Biochemist: The surface this antibody Fv covers is mostly loops, with tryptophans, arginines and a glutamate, plus a little helix. It belongs to a DivIVA domain-containing protein from Nocardioides.

The target sequence is: MDGTYDAQAGTRFPTTKWREGYDVASVDEFVARAERAVSFRDGSVRSEDVEQVRFAPVRWRTGYDMDAVDTHLEQLASQLKGIES

The starting binder is: VH: EVQLQESGPSLVKPSQTLSLTCSVTGDSIEDDGWSWIRKFPGNKLEYMGYIYDEDQTFYHPSLKSRISITRDTSKNQHYLQLSSVTTEDTATYYCANDELDYWGEGTLVTVSA VL: DIVLTQSPATLSVTPGDSVSLSCRASQSISKSLHWYQQKSHESPRLLIKYAYWLESGIPSRFSGSGSGTDFTLSINSVETEDFGMYFCQQSIDPLLTFGGGTKLEIK

Predicted structure:
């Protein structure tokens, strides 16, 4: 990836340089908690938490690609709904 | 609540420099970036540029040779200067914050001989 | 430059009608699309940011949808106070751009 995306080793999602994206730290923190909740089935994160989460946008520094994050959140919410039912 | 107010002349002659002041209350101009936008006759909005951390600026490429945005944090004000104006610079000028959710009232500037 | 094309240019409606306003981007802007209302002699007022997020103080009859290149602002049951100009604006690129506007007017 080049130009619009800058995928770095060890990042969860493609990054952005000159396009608006989500704050990396906030996404990493939330996604880690949600993935643990899926694995442990412990209710620590619920599907509605995933549906309602909002990450601070960033414009002048590296952020995560919004479409990539949103797609993953949809998958996490679906997985959590399956556990909750 | 953040409030913004533009001030400056309403009439400027061609070839002069347009100078406007934006006064900010309810927040410190150190905290965010601050923008200038203009609306031409015919409802066309144009983002002119903004100033942010450490007085770094971004300018519309077509204006880059004529525009200057600066600030004075002690007065909680930021400023627009646009040099070498022509009648095509006639517009309503707005200041706003970075995210464009707080706007000033706007001030009409007419460029006419 | 990212061009935003709004359609229609004018919508004439009766209070109580429900309407949809379109904004189409010349390239993908993800969800970085915002909607403003501007009445005569007033400043633009932010209604919705990031395609869906209703701003505080904005009536719930306003809603937004879309991502990528096609976006819609919907108003359920238009009230007389809603007549005016509506603009979309993108923030994905440092050079922010606005659509040409849709005028919502009384039939």
């Amino acid at each position: 990836m080049d130009g619009t995306y800058d995928a770095q080793a060890g990042t969860r999602f493609p990054t952005t340089k000159w396009r608006e994206g989500y704050d990396v730290a906030s996404v990493d923190e939330f996604v880690a908690r949600a993935e643990r909740a899926v694995s442990f089935r412990d209710g620590s994160v619920r599907s509605e938490d995933v549906e309602q989460v909002r990450f601070a946008p960033v414009r002048w520094r590296t952020g995560y690609d919004m479409d990539a994050v949103d797609t993953h959140l949809e998958q996490l919410a679906s997985q959590l709904k399956g556990i909750e039912s | 609540e953040v409030q913004l107010q533009e001030s400056g002349p309403s009439l400027v002659k061609p070839s002069q420099t347009l100078s406007l002041t934006c006064s900010v209350t309810g927040d410190s101009i150190e905290d965010d970036g601050w923008s200038w936008i203009r609306k031409f006759p015919g409802n066309k909005l144009e983002y002119m540029g903004y100033i942010y951390d450490e007085d770094q600026t971004f300018y519309h490429p077509s204006l880059k040779s004529r525009i200057s945005i600066t600030r004075d944090t002690s007065k909680n004000q930021h400023y627009l200067q646009l040099s070498s104006v022509t009648t095509e610079d006639t517009a309503t000028y707005y200041c706003a914050n970075d995210e464009l959710d707080y706007w000033g009232e706007g001030t009409l500037v007419t460029v006419s001989a | 430059d990212i061009v935003l094309t709004q359609s229609p240019a004018t919508l004439s409606v009766t209070p109580g009608d429900s309407v949809s306003l379109s904004c189409r981007a010349s390239q993908s802007i993800s969800k970085s699309l915002h909607w403003y209302q501007q009445k005569s002699h007033e400043s633009p007022r932010l209604l919705i940011k990031y395609a869906y997020w209703l701003e505080s103080g904005i009536p719930s009859r306003f809603s937004g949808s879309g991502s990528g290149t096609d976006f819609t602002l919907s108003i359920n049951s238009v009230e007389t106070e809603d007549f005016g100009m509506y603009f979309c604006q993108q923030s994905i690129d440092p050079l922010l751009t606005f659509g040409g506007g849709t005028k919502l007017e009384i039939k």

Numbering runs sequentially along each chain, not by an antibody scheme, with HC and LC marking the binder's heavy and light chains. How do the partners meet?

Structural biologist: The structures and outcomes here are all computed predictions; none comes from a measurement. At the start, LC Ser32, Tyr50 and Ser91 hydrogen-bond to target Glu20, and LC Ile92 pairs with its backbone. HC Tyr50 and LC Pro94 lie against target Trp60, while HC Asp98 forms a salt bridge with target Arg59. LC Trp53 meets target Arg54, and LC Ser30 reaches the helix.

Biochemist: Does LC K31Y together with LC I92S favour or disfavour binding?

Structural biologist: It strongly disfavours predicted binding, and no reliable bound arrangement emerges. LC Lys31 in CDR-L1 only grazes target Asp70, whereas LC Ile92 in CDR-L3 rests against target Arg19 and Glu20. Serine could give up that packing, but the two replacements can't be judged separately.

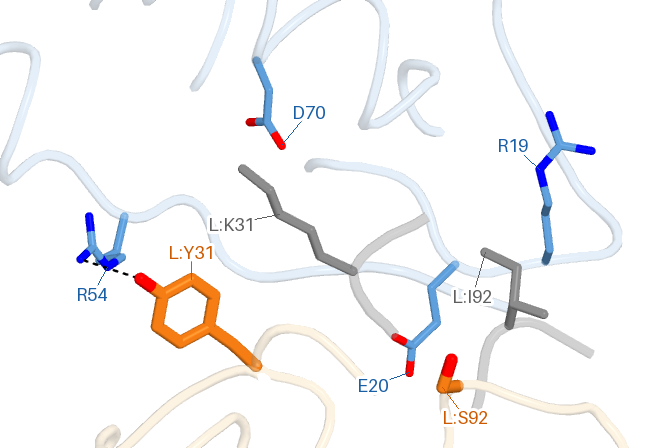
LC I92S and K31Y are shown with target Arg19, Glu20, Arg54 and Asp70, with old side chains gray, new ones orange and target residues blue. Each close-up shows one of several predicted models, with close polar atoms joined by dashes; the text goes by what most predictions agree on, which may be fewer bonds.

Biochemist: Do HC Y50W, LC S30G and LC S91T make this a better binder?

Structural biologist: No, a far worse one in the prediction, with no dependable placement. The original residues hydrogen-bond to target Trp60, Asp67 and Glu20, respectively. Disturbing those bonds together may be too much, though no single replacement can be blamed.

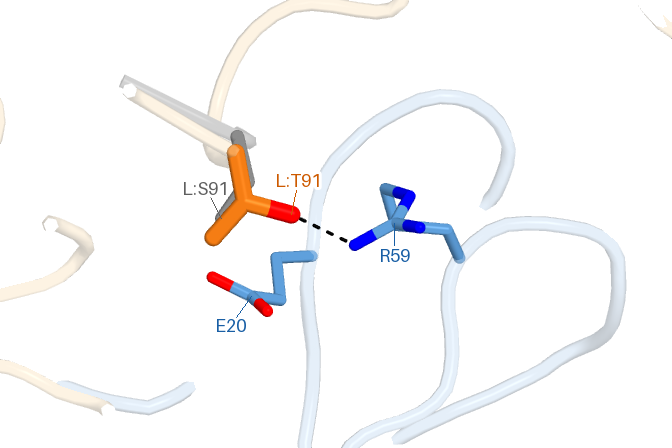
LC S91T is shown with target Glu20 and Arg59.

Biochemist: Assuming the LC P94V candidate were built, would it beat the best design so far?

Structural biologist: Probably not; they're predicted to be about even. In CDR-L3, the proline touches target Trp18 and Trp60. Valine keeps only Trp60, while LC Ser91 and Asp93 gain backbone hydrogen bonds to target Arg59, perhaps offsetting the loss.

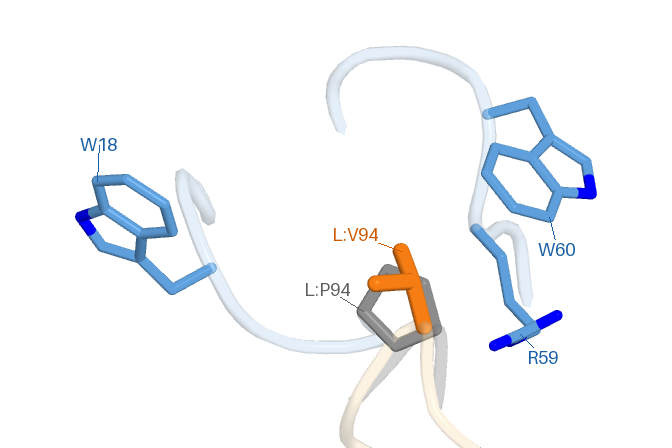
LC P94V is shown with target Trp18, Arg59 and Trp60.

Biochemist: If a candidate with HC F58Y, LC S28L and LC S91Y were made, would it lose grip?

Structural biologist: Yes, its predicted grip loosens greatly, leaving its position uncertain. HC Phe58 has no lasting contact beforehand, and LC Ser28 only brushes target Arg19 and Asp67. LC Ser91 bonds to target Glu20, so I suspect crowding by tyrosine there, but that isn't isolated.

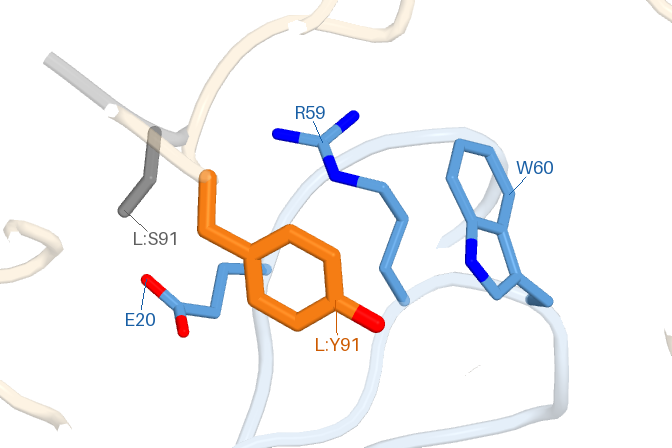
LC S91Y is shown with target Glu20, Arg59 and Trp60.

Biochemist: Which direction does binding move with LC I92K?

Structural biologist: Sharply downward in the prediction, and no convincing complex forms. Isoleucine offers a branched, nonpolar surface to target Arg19 and Glu20. Lysine is flexible and brings positive charge near that arginine, either of which could unsettle the fit.

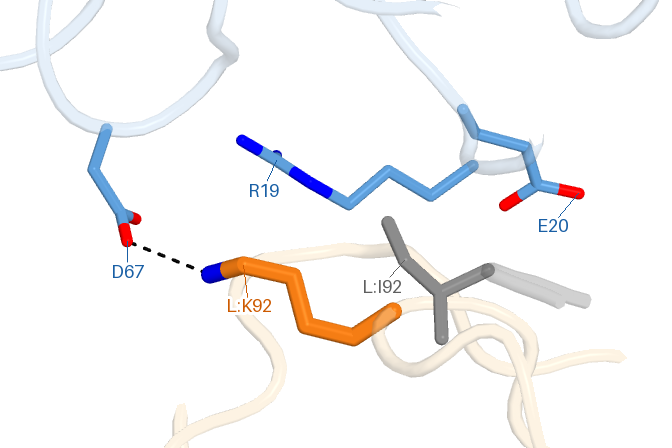
LC I92K is shown with target Arg19, Glu20 and Asp67.

Biochemist: Would you label LC P94I a gain, a loss or neutral for binding?

Structural biologist: Neutral, as modelled. Isoleucine retains proline's contacts with target Trp18 and Trp60 and adds a backbone hydrogen bond to target Arg59. A modest nonpolar side chain seems tolerated here, but the extra bond brings no evident advantage, and proline stays.

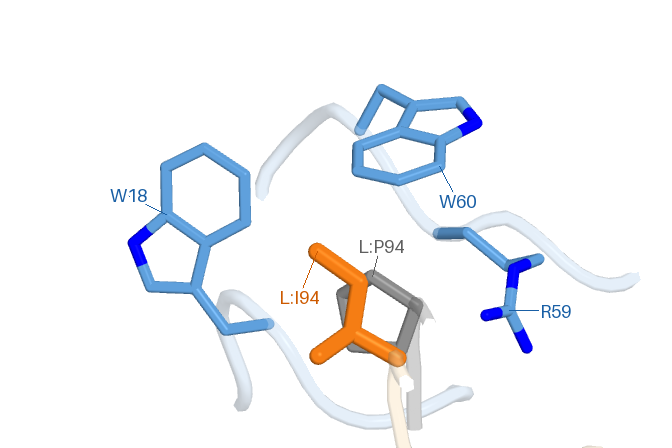
LC P94I is shown with target Trp18, Arg59 and Trp60.

Biochemist: Tell me whether HC D98N with LC S32A favours or disfavours binding.

Structural biologist: It heavily disfavours computed binding, and the binder can't be placed with confidence. Asparagine removes the CDR-H3 charge that pairs with target Arg59, and alanine removes the CDR-L1 hydroxyl that bonds to target Glu20. Either loss, or both, could be responsible.

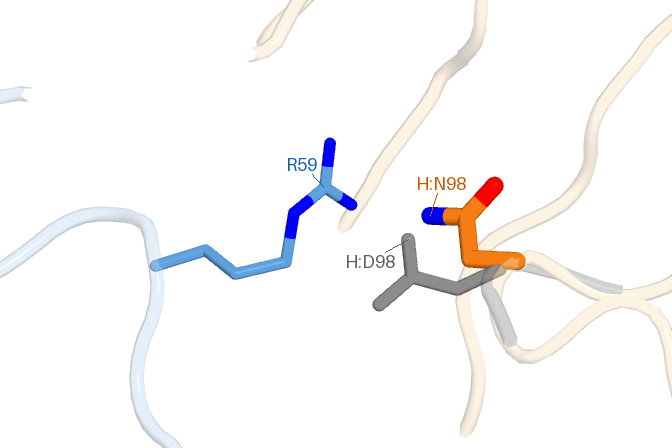
HC D98N is shown with target Arg59, with the candidate laid onto the earlier design's pose.

Biochemist: Does LC W53D make it a better binder?

Structural biologist: No, it's predicted to be much the same. This CDR-L2 tryptophan lies against target Arg54, and aspartate forms a salt bridge with it instead. The two ways of engaging arginine seem comparable, so the starting design remains the best so far.

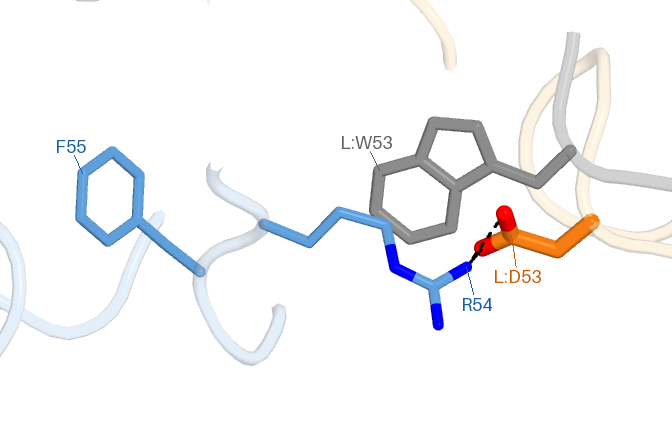
LC W53D is shown with target Arg54 and Phe55.

Biochemist: If HC E99F were built, would it outdo that design?

Structural biologist: Most likely, yes, according to the prediction. The CDR-H3 glutamate has no stable contact, whereas phenylalanine settles against target Arg59, and HC Phe58 now meets target Trp60. Aromatic rings suit arginine's flat, charged end, which may explain the gain. HC E99F is carried forward.

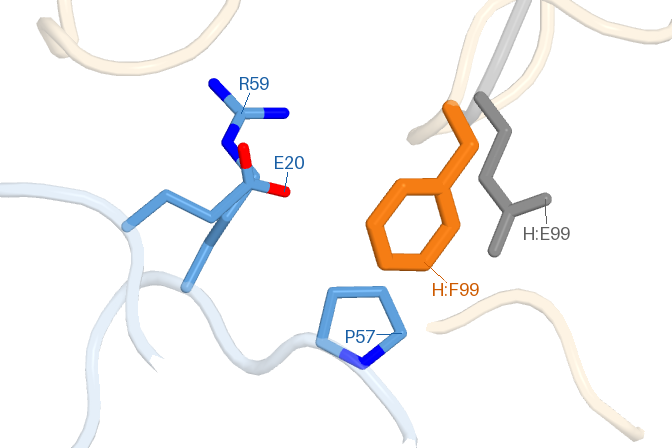
HC E99F is shown with target Glu20, Pro57 and Arg59.

Biochemist: Would adding LC I92W make it lose grip?

Structural biologist: Yes, its grip is expected to loosen. Tryptophan still touches target Arg19 but loses both the packing and the backbone hydrogen bond with target Glu20. HC Asp53 gains a salt bridge to target Arg61 and HC Phe99 reaches target Val58, apparently without making up the difference.

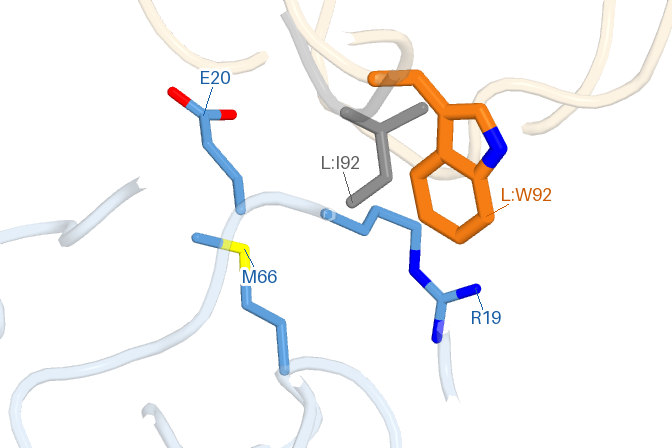
LC I92W is shown with target Arg19, Glu20 and Met66.

Biochemist: Which way does binding move with HC D98E, LC W53D and LC D93G?

Structural biologist: Upward, as computed, and all three are kept. HC Glu98 retains the backbone hydrogen bond to target Arg59 but shifts its salt bridge from there to target Arg61, which HC Asp53 also engages. LC Asp53 adds a salt bridge to the packing against target Arg54. LC Gly93 skims target Trp18, where aspartate had no regular contact.

Elsewhere, LC Lys31 and Tyr50 gain hydrogen bonds to target Tyr22 and Arg59, respectively, while LC Ile92 loses packing against target Glu20 and LC Pro94 against target Trp60. Better charge pairing may help, but the credit belongs to the set.

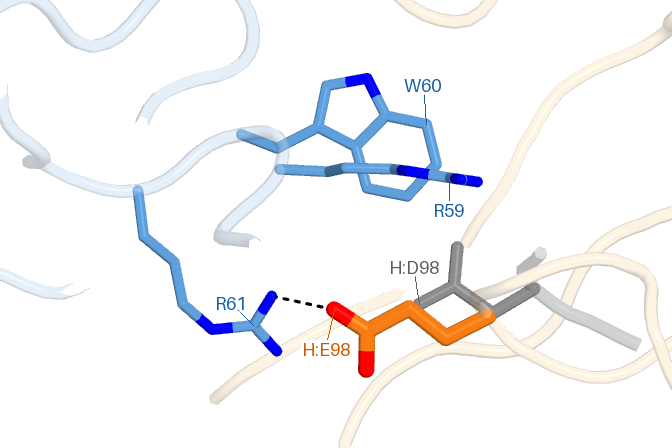
HC D98E is shown with target Arg59, Trp60 and Arg61.

Biochemist: Is HC Y52Q with LC A51I a gain, a loss or neutral?

Structural biologist: A predicted gain, making this the best design so far. HC Tyr52 in CDR-H2 rests on target Trp60, while glutamine only brushes target Arg59, Trp60 and Arg61. LC position 51 makes no sustained contact either way, and HC Asp53 loses its bridge to target Arg61. The contacts don't explain this improvement.

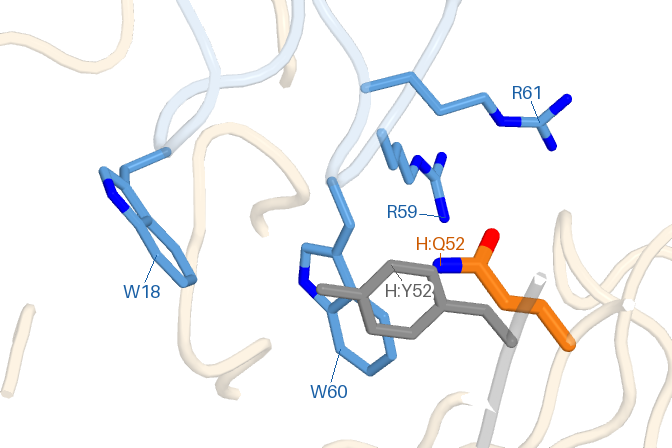
HC Y52Q is shown with target Trp18, Arg59, Trp60 and Arg61.

Biochemist: Does HC E98K with LC P94W favour binding or work against it?

Structural biologist: It works against binding in the prediction. Lysine preserves the backbone bond to target Arg59 but forfeits the salt bridge to target Arg61. Tryptophan turns proline's now faint contacts with target Trp18 and Trp60 into packing, with a backbone bond to Trp60. The charge reversal is a plausible cause, though the bulky ring could also contribute.

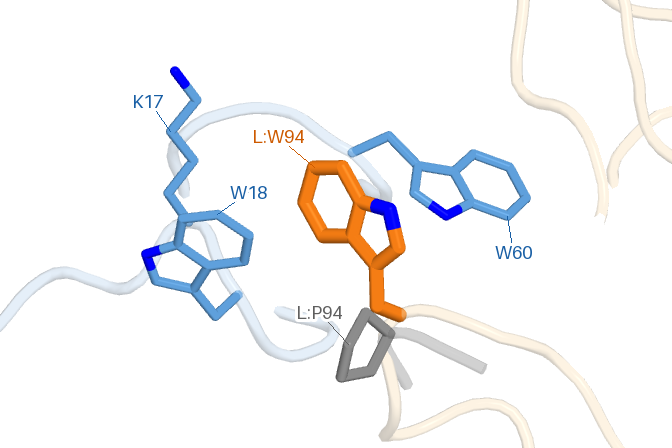
LC P94W is shown with target Lys17, Trp18 and Trp60.

Biochemist: Do HC Y50W, LC Y50G and LC I92F give a better binder?

Structural biologist: No, a much worse one, as modelled. HC Trp50 still meets target Trp60, and LC Phe92 keeps the contact with target Arg19 and the backbone bond to target Glu20. LC Gly50, however, loses tyrosine's hydrogen bond to Glu20 and its packing against target Glu20 and Pro57. That is the likeliest cost, although it isn't tested alone.

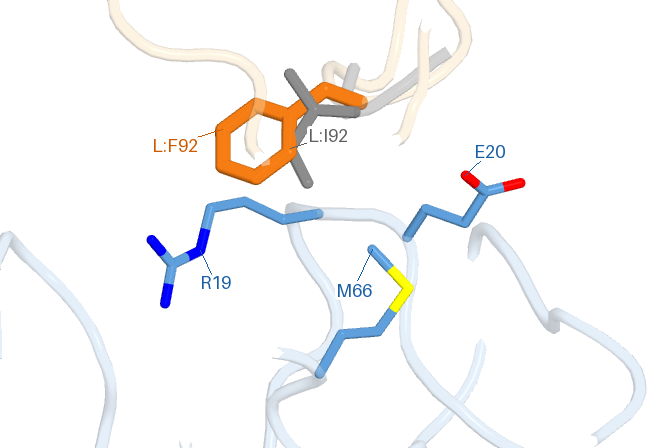
LC I92F is shown with target Arg19, Glu20 and Met66.

Biochemist: Supposing LC P94R were built, would it beat the best design so far?

Structural biologist: Probably not; it's predicted to fall far short. Arginine meets target Trp18 and Trp60 more fully than proline does, and HC Glu98 and LC Lys31 gain packing against target Trp60 and Met66, respectively. But HC Asp32 loses a salt bridge to target Arg61, and LC Ser91 a hydrogen bond to target Arg59. Positive charge may disturb this arginine-rich patch.

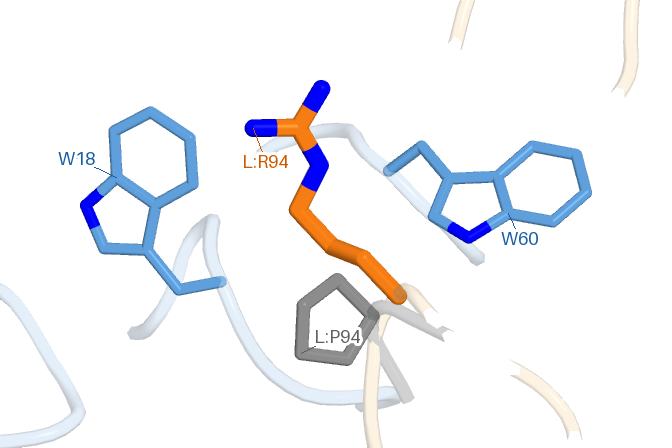
LC P94R is shown with target Trp18 and Trp60.

Biochemist: Would a candidate with HC F58G lose grip?

Structural biologist: No, its predicted grip tightens, and the replacement is kept. Glycine gives up this CDR-H2 ring's contact with target Trp60, but HC Gln52 and Glu98 now lie against that tryptophan, and HC Gln52 bonds to the backbone of target Arg59. Removing the ring may let them settle closer.

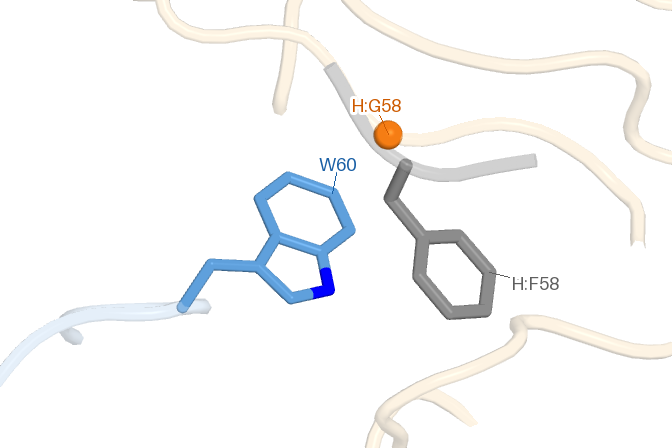
HC F58G is shown with target Trp60.

Biochemist: Where does binding go with LC Y50F?

Structural biologist: Downward, by the prediction. Phenylalanine preserves the packing against target Glu20 and Pro57 but can't make tyrosine's hydrogen bonds to target Glu20 and Arg59. LC Ser91 also loses its bond to that arginine. Since only a hydroxyl is removed, it appears to support this polar network.

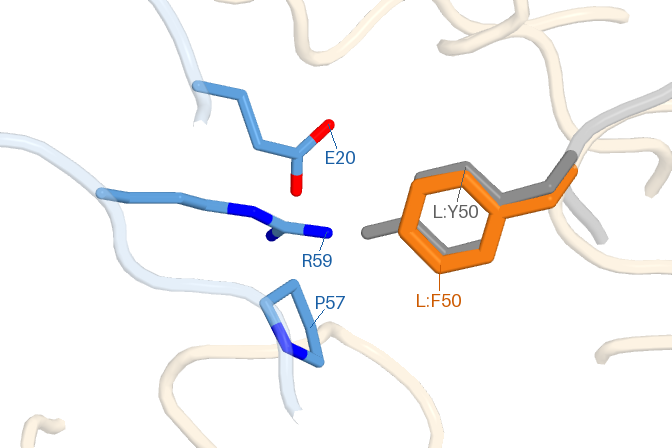
LC Y50F is shown with target Glu20, Pro57 and Arg59.

Biochemist: How would you label LC G93H: gain, loss or neutral?

Structural biologist: A large predicted loss. Glycine grazes target Trp18, and histidine only grazes Trp18 and Arg19. Yet target Trp60 loses its packing with HC Tyr47 and its backbone bond with LC Pro94, and HC Gln52 loses its bond to target Arg59. A side chain here may reshape CDR-L3 and displace its neighbours, so glycine's flexibility could matter.

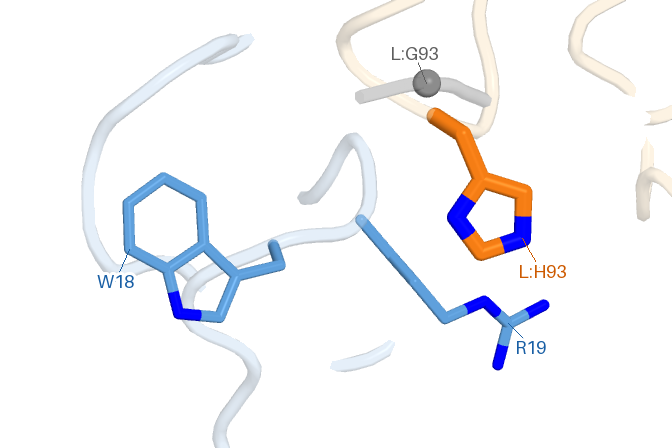
LC G93H is shown with target Trp18 and Arg19.

Biochemist: Which design is best overall?

Structural biologist: The one carrying HC Y52Q, F58G, D98E and E99F with LC A51I, W53D and D93G. It is predicted to bind far better than the start, with a confidently modelled interface.

Its sequence is: VH: EVQLQESGPSLVKPSQTLSLTCSVTGDSIEDDGWSWIRKFPGNKLEYMGYIQDEDQTGYHPSLKSRISITRDTSKNQHYLQLSSVTTEDTATYYCANEFLDYWGEGTLVTVSA VL: DIVLTQSPATLSVTPGDSVSLSCRASQSISKSLHWYQQKSHESPRLLIKYIYDLESGIPSRFSGSGSGTDFTLSINSVETEDFGMYFCQQSIGPLLTFGGGTKLEIK

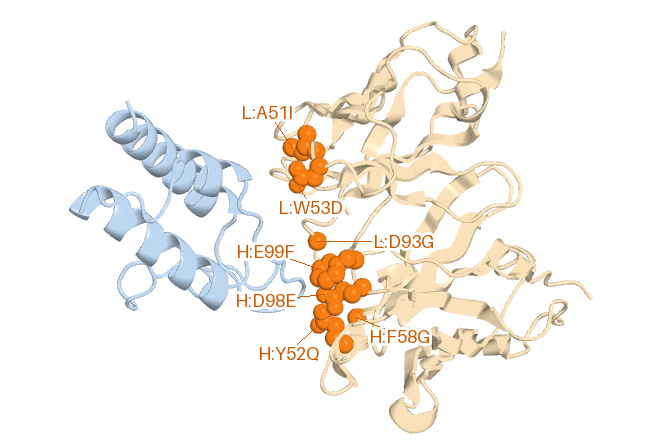
The whole final complex is shown with the target pale blue, the binder pale orange and the side chains that differ from the start as orange spheres.

Biochemist: What does this target want from a binder?

Structural biologist: The predictions favour hydroxyls around target Glu20, from LC Ser32, Tyr50 and Ser91, with isoleucine at LC 92 pairing with its backbone. For the target's arginines, they favour an aromatic ring at HC 99 against Arg59 and, on evidence from combined replacements, an acid at HC 98 for Arg61. Target Arg54 accepts either tryptophan or aspartate at LC 53.

Target Trp60 is surrounded by HC Tyr47, Tyr50, Gln52 and Glu98 and LC Leu96, an arrangement that seems to benefit from glycine at HC 58 and LC 93. Proline, valine and isoleucine look comparable at LC 94 in the starting design. At the helix, LC Ser30 and Lys31 supply polar partners for target Asp67 and Asp70.

The predictions argue against positive charge at LC 92 or 94, and possibly HC 98, against tryptophan at LC 92 or histidine at LC 93, and against removing the hydroxyl of LC Tyr50. They favour added packing where the hydrogen bonds around target Glu20 and Arg59 survive it.